Interviewer: The target is a GLOBIN domain-containing protein from Tylenchina: MSIFKKLRKPGKESTKAKVPSPEPSLKQLDARMGLQSYRDFYSLKNYWKAVDRKKSEAAYLFFLSYLKQNPDNVKLYPKLKNVDINKISQDTADPGFETMAANYLKLFDDVITAVEETPADCSDACSRLIAVGKIHRAKVSGITATQFQDMEKPFIDTISEILQDRFNDKAENLFRKFFQFCLKYLIEGLNS

The starting nanobody, numbered sequentially, is: EVQLVESGGGLVQPGGSLRLSCAASGFFIELFYVKWVRQAPGKGLEWVSEIRPVLGETKYPDSVKGRFTISRDNAKNTLYLQMNSLRPEDTAVYYCAKRRRGSGPLGFDYRGQGTLVTVSS

The two are predicted to dock like this:
């Protein structure tokens, strides 16, 4: 049963868009992010708002995509040890799957929020990612950087499907750079 | 490599039914928006159904709503279109489609060769 609103012509709602808050190009962005400017981060954040509005769907799609595209990774995660990925669906809820899916989407959201709070110093974002990497080292026997690297394609695929026609080369470039920032500090935590 | 192969078209009388299939490879059909579109002779492409990733919610234009049903079998990686109460104006080549990343707005990115449906009295 389709529930997509006819507001596919969004017009968008919006819009009194007039003038946003402070001129984005004047803020500084921590170079550790790998983006060229705060203006790039501001664009990333605006794309991310659409993902966050559909966060349950995005979380489920991301993690299902990750496991389907990388089935050998399933066995490494204790919360998934009895899960058959061919039987996962929203109609057949699996608590371990749902918890992990929600946690990864929340991690990406927390990182974006932390950078937005202090764009010139992303130390809090880096510390959150390092902590997650450490937890994975402690709790996921056999994990290596590969399992985090395997998340990039599912992450980009998910963003693309959520954004639909708004997903373009610019959006892809921004989200790949954002993912690489997250990956670097996840791996640092994993190796610490 | 993404591939989509449509089948099941044929000649049918008005009021009849057909079920089209689309075998997908190179991606998992449940993870993407996938749709059926059609092209009547001398006309442009018209979408006729869409199914949402994961949730599986479906959408139809008024011209086919209530007569056509899109579905998928995730285990077989196959998309279906059940067409009932067919009319002569449903005569078209039918394609299944998936959006190609980065190909621009509103486009159908990947599609197969199509399968011809002819509704003739």
């Amino acid at each position: 049963m389709s529930i997509f609103k006819k507001l596919r012509k969004p017009g968008k709602e919006s819009t009194k868009a007039k003038v946003p808050s402070p001129e984005p190009s004047l803020k500084q962005l921590d170079a550790r992010m790998g983006l060229q400017s705060y203006r790039d981060f501001y664009s990333l954040k605006n794309y991310w708002k659409a993902v966050d509005r559909k966060k349950s769907e995005a979380a489920y799609l991301f993690f299902l995509s990750y496991l389907k595209q990388n089935p050998d990774n399933v066995k490494l995660y204790p919360k998934l040890k009895n899960v058959d990925i061919n039987k996962i669906s929203q109609d057949t809820a699996d608590p371990g799957f749902e918890t992990m899916a929600a946690n990864y989407l929340k991690l990406f959201d927390d990182v974006i929020t932390a950078v937005e709070e202090t764009p010139a110093d992303c130390s809090d974002a880096c510390s959150r990612l390092i902590a997650v990497g450490k937890i994975h080292r402690a709790k996921v026997s056999g994990i290596t950087a590969t399992q985090f690297q395997d998340m990039e394609k599912p992450f980009i695929d998910t963003i693309s499907e959520i954004l639909q026609d708004r997903f373009n080369d610019k959006a892809e470039n921004l989200f790949r750079k954002f993912f690489q920032f997250c990956l670097k500090y996840l791996i640092e935590g994993l190796n610490s | 490599e993404v591939q989509l192969v449509e089948s099941g078209g044929g000649l049918v009388q008005p009021g009849g039914s057909l079920r089209l299939s689309c075998a997908a490879s190179g991606f998992f059909i449940e993870l993407f928006y996938v749709k059926w579109v059609r092209q009547a002779p001398g006309k442009g492409l018209e979408w006729v159904s869409e199914i949402r990733p994961v949730l599986g919610e479906t959408k139809y234009p008024d011209s086919v709503k209530g007569r056509f049903t899109i579905s998928r079998d995730n285990a077989k990686n196959t998309l279906y279109l059940q067409m009932n109460s067919l009319r002569p104006e449903d005569t078209a080549v039918y394609y299944c489609a998936k959006r190609r990343r980065g190909s621009g707005p509103l486009g159908f990115d990947y599609r197969g060769q199509g399968t011809l449906v002819t509704v003739s009295s």

Designer: All structures and outcomes here are model predictions, so experiments might show otherwise.

Interviewer: The first mutant combines binder edits L31H, E50D, V54M and R101I. Leu31 and Val54 flank target Leu61, Glu50 has no steady contact, and Arg101 forms salt bridges with target Asp157 and Glu172. Do the edits impair binding?

Designer: Yes, predicted binding is badly impaired, with no reliable pose. Losing nonpolar packing and salt bridges together may be responsible.

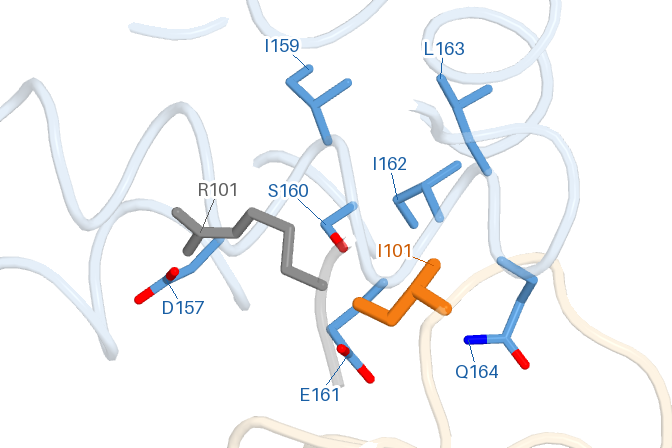
R101I overlaid on the template's pose near target Asp157, Ser160 and Glu161, with the old side chain gray, the new orange and target residues blue. Dashes in these pictures mark polar contacts in a single prediction; the text goes by what most predictions agree on, which may be fewer bonds.

Interviewer: Would F32H with R99K be a step backward? Phe32 lies against target Asp157 and Glu161, while Arg99 bonds to target Ser160 and Glu161.

Designer: Yes, modelled binding worsens greatly, and placement is uncertain. Lysine keeps the charge, so arginine's hydrogen-bonding geometry, the phenyl ring or both probably matter.

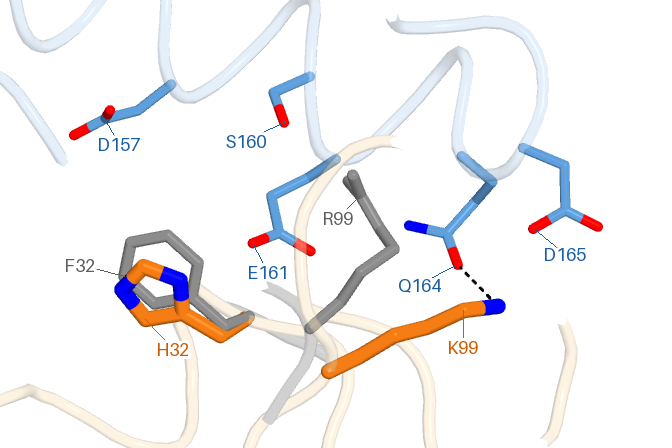
R99K and F32H near target Asp157, Ser160 and Glu161.

Interviewer: R99F replaces that same arginine, and P105S changes a proline grazing target Asp165. Is this mutant a stronger binder?

Designer: No, it is predicted to be far weaker, without a dependable pose. Phenylalanine cannot supply arginine's polar bonds, a plausible cause.

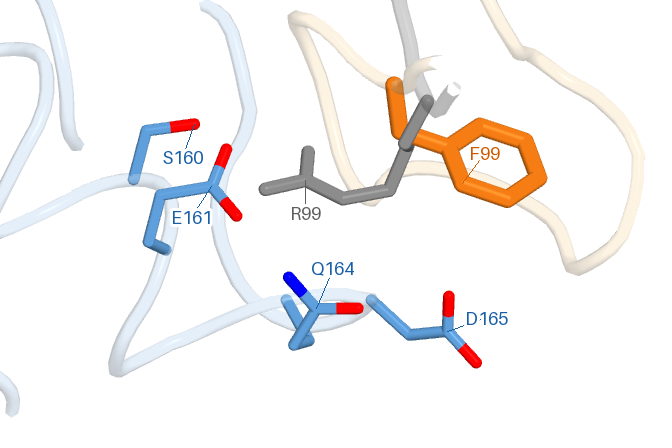
R99F near target Ser160, Glu161 and Gln164.

Interviewer: Does binding rise after L31E, Y33R, L55Q and E57D? Leu31 touches target Leu61, Leu64 and Ser65, Tyr33 meets target Glu161 and Gln164, and Leu55 touches target Glu57. The binder's own Glu57 has no steady partner.

Designer: No, computed binding falls sharply, and no clear pose emerges. Placing a charge against the target's leucines may be costly, though no edit is isolated.

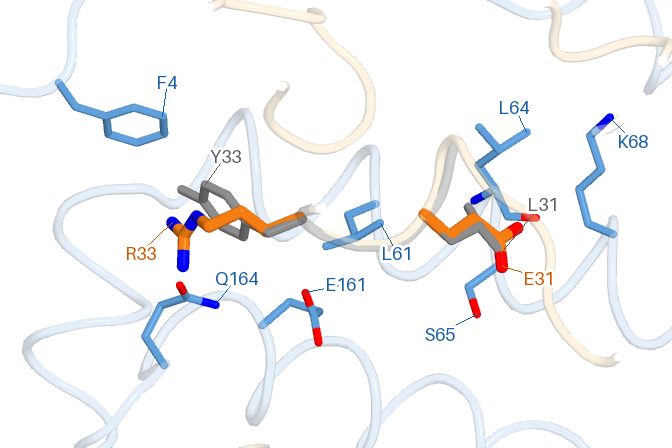
L31E and Y33R overlaid on the template's pose near target Leu61, Leu64 and Glu161.

Interviewer: Are L55R and R101H expected to increase affinity? Leu55 rests on target Glu57. Arg101 has its salt bridges but also sits near the target's positive Lys153 and Arg176.

Designer: Yes, an increase is expected, and this becomes the template. The pose shifts: His101 lies against target Ser160, Glu161 and Gln164, hydrogen-bonding to Glu161, while Arg55 only brushes target Gln90. Binder Arg99 now pairs with target Asp165. Relief of like-charge crowding may contribute.

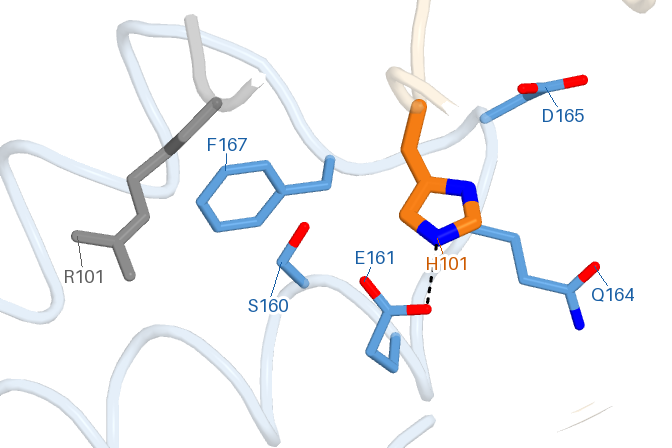
R101H, with the binders overlaid, near target Ser160, Glu161 and Gln164.

Interviewer: Do L31M, V54R, H101V and S103Y impair binding? Leu31 covers the target's leucines, Val54 touches target Tyr60 and Gln90, His101 bonds to target Glu161, and Ser103 has no lasting contact.

Designer: Yes, severely in the prediction, which gives no trustworthy pose. Valine cannot keep histidine's hydrogen bond, and arginine may fit poorly at 54, but the cause is unresolved.

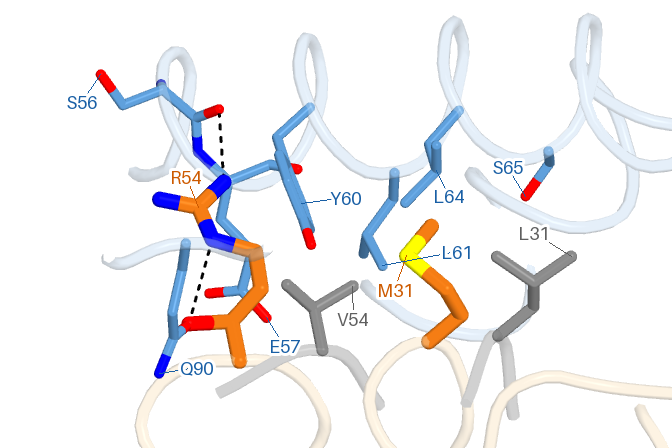
L31M and V54R near target Tyr60, Leu61 and Leu64.

Interviewer: Would P53K with H101N be a step backward? Pro53 skims target Leu61 and Glu161, and His101 bonds to that glutamate.

Designer: Yes, predicted binding is much worse, with no settled placement. Proline may hold CDR2 in shape, and asparagine may pack less well than a ring.

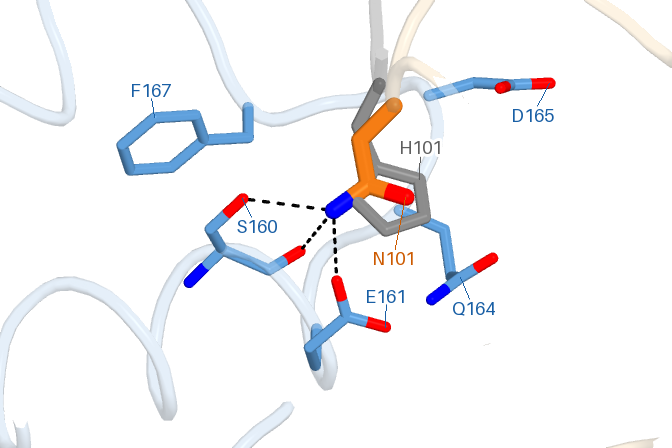
H101N near target Ser160, Glu161 and Gln164.

Interviewer: Is the F28R and R52Y mutant stronger? Phe28 leans on target Lys68 and Gln69, and Arg52 forms a salt bridge with target Glu57.

Designer: No, it is modelled as far weaker. In a shifted pose, Arg28 sits near target Lys68 and Tyr52 has no steady contact. Repulsion and the lost bridge probably add up.

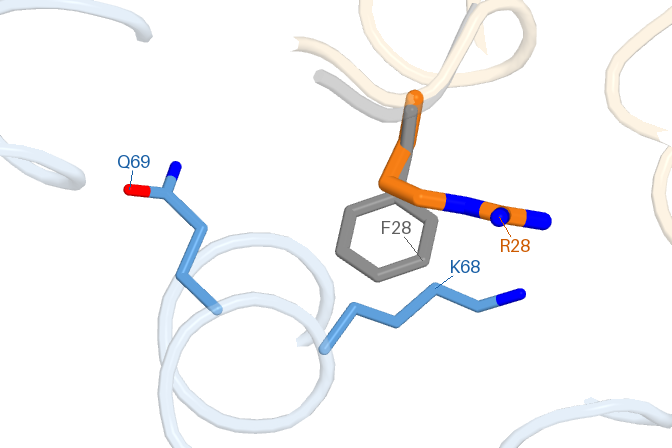
F28R near target Lys68 and Gln69.

Interviewer: Does binding rise after F32Y and H101R? Phe32 touches target Asp157 and Glu161, and His101 touches target Ser160, Glu161 and Gln164.

Designer: No, it is predicted to fall. Tyr32 adds a hydrogen bond to target Asp157, and Arg101 regains its salt bridges, again near target Lys153 and Arg176. Repulsion or the cost of burying polar groups may outweigh those bonds.

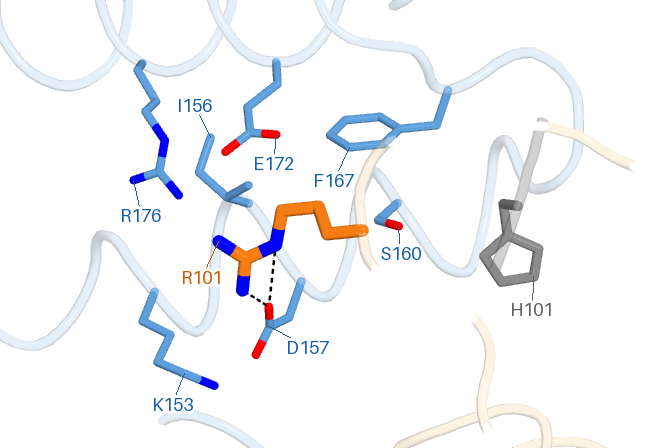
H101R, with the binders overlaid, near target Lys153, Asp157, Glu172 and Arg176.

Interviewer: Are R99F and H101K expected to increase affinity? Arg99 pairs with target Asp165, and His101 bonds to target Glu161.

Designer: No, a large decrease is expected. The binder shifts, with Phe99 against target Gln164 and Lys101 bridging to target Asp169 and Glu172. These new salt bridges apparently cannot replace what is lost.

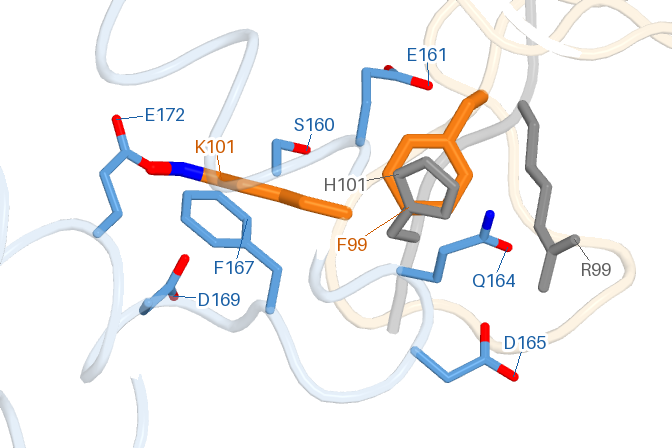
H101K and R99F near target Gln164, Asp165, Asp169 and Glu172.

Interviewer: Do F32L and R52E impair binding? Phe32 spans target Asp157 and Glu161, and Arg52 pairs with target Glu57.

Designer: Yes, computed binding is impaired. Leu32 reaches only target Glu161, and Glu52 finds no steady partner. Binder Arg55 takes over the bridge to target Glu57, perhaps cushioning the loss.

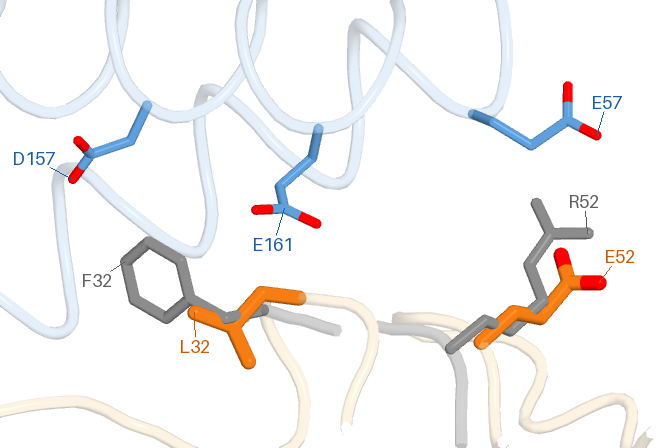
F32L and R52E near target Glu57, Asp157 and Glu161.

Interviewer: Would P53G, V54I, E57T and H101R be a step backward? Pro53 grazes target Leu61, Val54 touches target Tyr60 and Gln90, binder Glu57 has no steady contact, and His101 bonds to target Glu161.

Designer: Yes, a large one in the prediction, with no credible pose. Glycine may loosen CDR2, while arginine may bring back charge crowding.

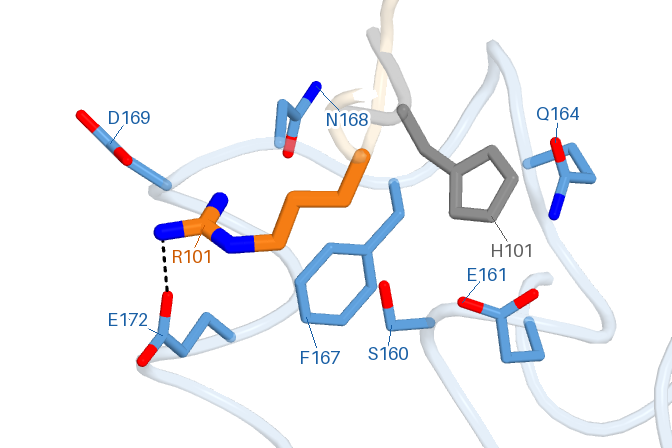
H101R near target Ser160, Phe167 and Glu172.

Interviewer: Is the Y33R and L106G mutant stronger? Tyr33 hydrogen-bonds to target Gln164 and, through its backbone, target Glu161. Leu106 makes no lasting contact.

Designer: Yes, it is predicted to be stronger and becomes the template. Arg33 keeps the backbone bond and lies against target Gln164, while Gly106 stays unengaged. Binder Arg99 trades target Asp165 for hydrogen bonds to Ser160 and the Gln164 backbone, and binder His101 leaves target Glu161. CDR3 may seat better, through either edit.

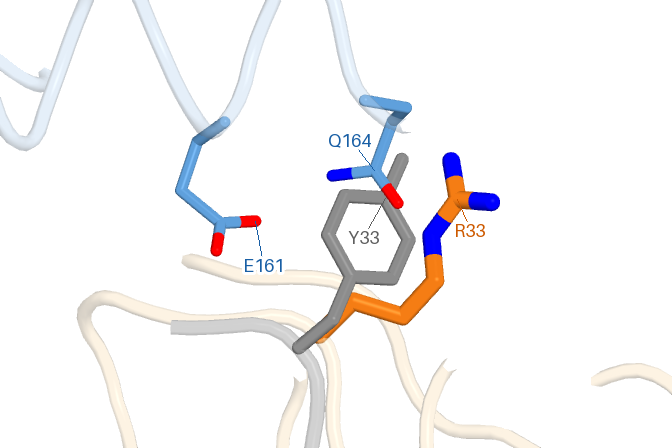
Y33R near target Glu161 and Gln164.

Interviewer: Are E30M and H101F expected to increase affinity? Glu30 forms a salt bridge with target Lys68, and His101 now touches target Ser160 and Phe167.

Designer: No, little change is expected, so the template stays. Met30 touches target Leu64, Lys68 and Asn86, and Phe101 meets target Phe167 and Glu172. Added packing may offset the lost bridge.

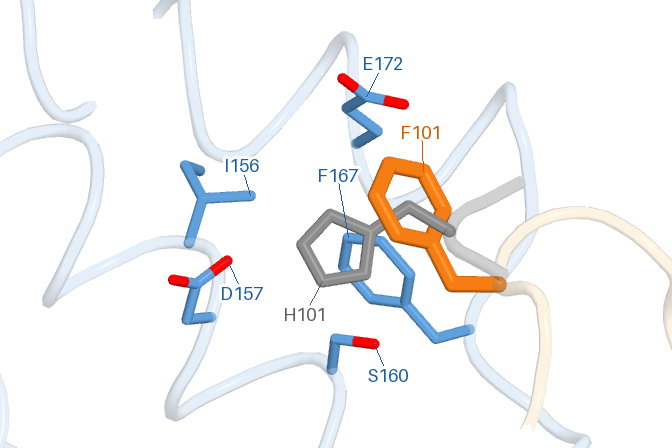
H101F near target Ser160, Phe167 and Glu172.

Interviewer: Do R33K, V54Y, G56S and P105E impair binding? Arg33 meets target Glu161 and Gln164, Val54 touches target Tyr60, Gly56 has no steady contact, and Pro105 grazes target Asp165.

Designer: No, they improve predicted binding, and this becomes the template. Lys33 keeps the backbone bond and hydrogen-bonds to target Gln164, while Tyr54 covers target Glu57 and Tyr60. Ser56 brushes target Gln90, and Glu105 has no steady partner. The broader ring and added bond may help, but neither is isolated.

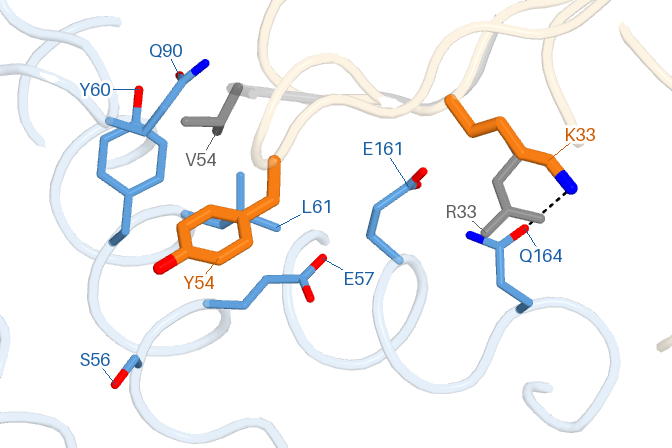
V54Y and R33K near target Glu57, Tyr60, Glu161 and Gln164.

Interviewer: Would L31R with Y54R be a step backward? Leu31 now touches target Leu64 and Ser65, and Tyr54 covers target Glu57 and Tyr60.

Designer: Yes, modelled binding worsens greatly, and the pose is undetermined. This largely nonpolar helix face probably accommodates charged side chains poorly.

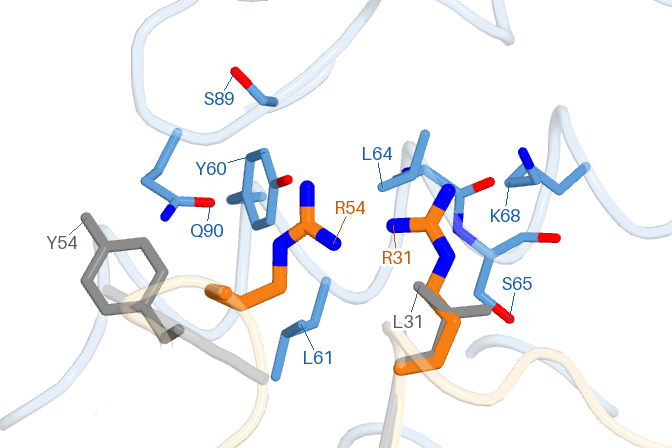
L31R and Y54R overlaid on the template's pose near target Tyr60, Leu61 and Leu64.

Interviewer: Is the L31Y and R99I mutant stronger? Leu31 rests on target Leu64 and Ser65, and Arg99 bonds to target Ser160, Glu161 and Gln164.

Designer: No, it is predicted to be much weaker, without a convincing pose. Isoleucine cannot make those bonds, and tyrosine may be too bulky at 31.

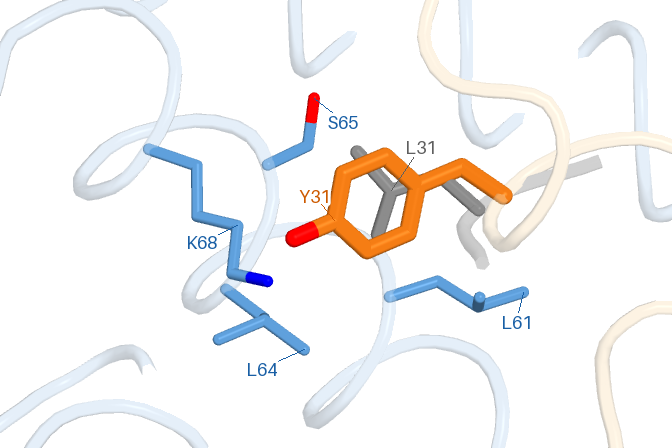
L31Y near target Leu61, Leu64 and Ser65.

Interviewer: Does binding rise after R99Y and H101Q? Arg99 holds that same network, and His101 bonds to target Ser160 and touches target Phe167.

Designer: No, computed binding falls steeply. Tyr99 hydrogen-bonds to target Asp165 instead. Gln101 keeps much of histidine's contact, so losing arginine is the likelier cause.

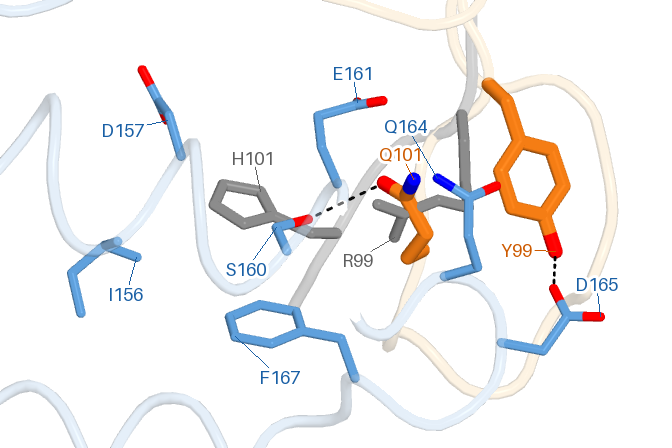
H101Q and R99Y near target Ser160, Asp165 and Phe167.

Interviewer: Which design ranks highest in the series?

Designer: The template carrying Y33K, V54Y, L55R, G56S, R101H, P105E and L106G. It is predicted to bind far better than the start, with a confidently modelled interface: EVQLVESGGGLVQPGGSLRLSCAASGFFIELFKVKWVRQAPGKGLEWVSEIRPYRSETKYPDSVKGRFTISRDNAKNTLYLQMNSLRPEDTAVYYCAKRRHGSGEGGFDYRGQGTLVTVSS

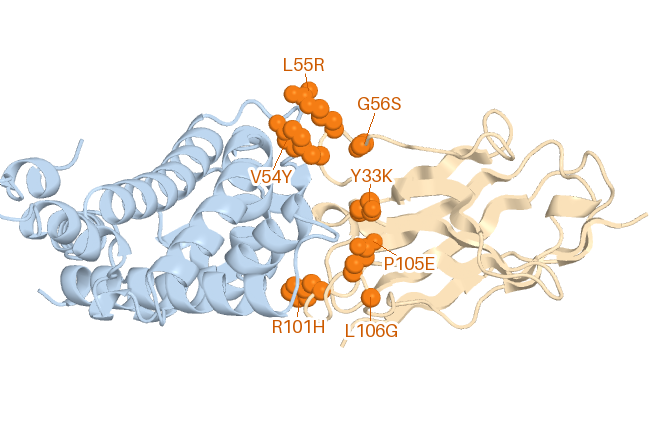
The final complex, with the target pale blue, the binder pale orange and side chains differing from the start as orange spheres.

Interviewer: What does this target want from a binder?

Designer: The predictions favor a grip on two surfaces. Along the target helix from Glu57 to Gln69, they favor nonpolar and aromatic packing from binder Phe28, Leu31, Pro53 and Tyr54. Binder Glu30 pairs with target Lys68, although packing there may serve as well.

Along the acidic target stretch from Asp157 to Phe167, they favor binder Arg99 for its salt bridge and hydrogen bonds, Phe32 for packing, Lys33 for its bonds to target Glu161 and Gln164, and a ring such as histidine at 101.

They disfavor replacing binder Leu31, Phe32, Arg52, Pro53 or Arg99, putting arginine at 28 or 54, and placing a long positive side chain at 101, even when it adds salt bridges. Every mutant combines edits, so each preference for a single position remains an inference.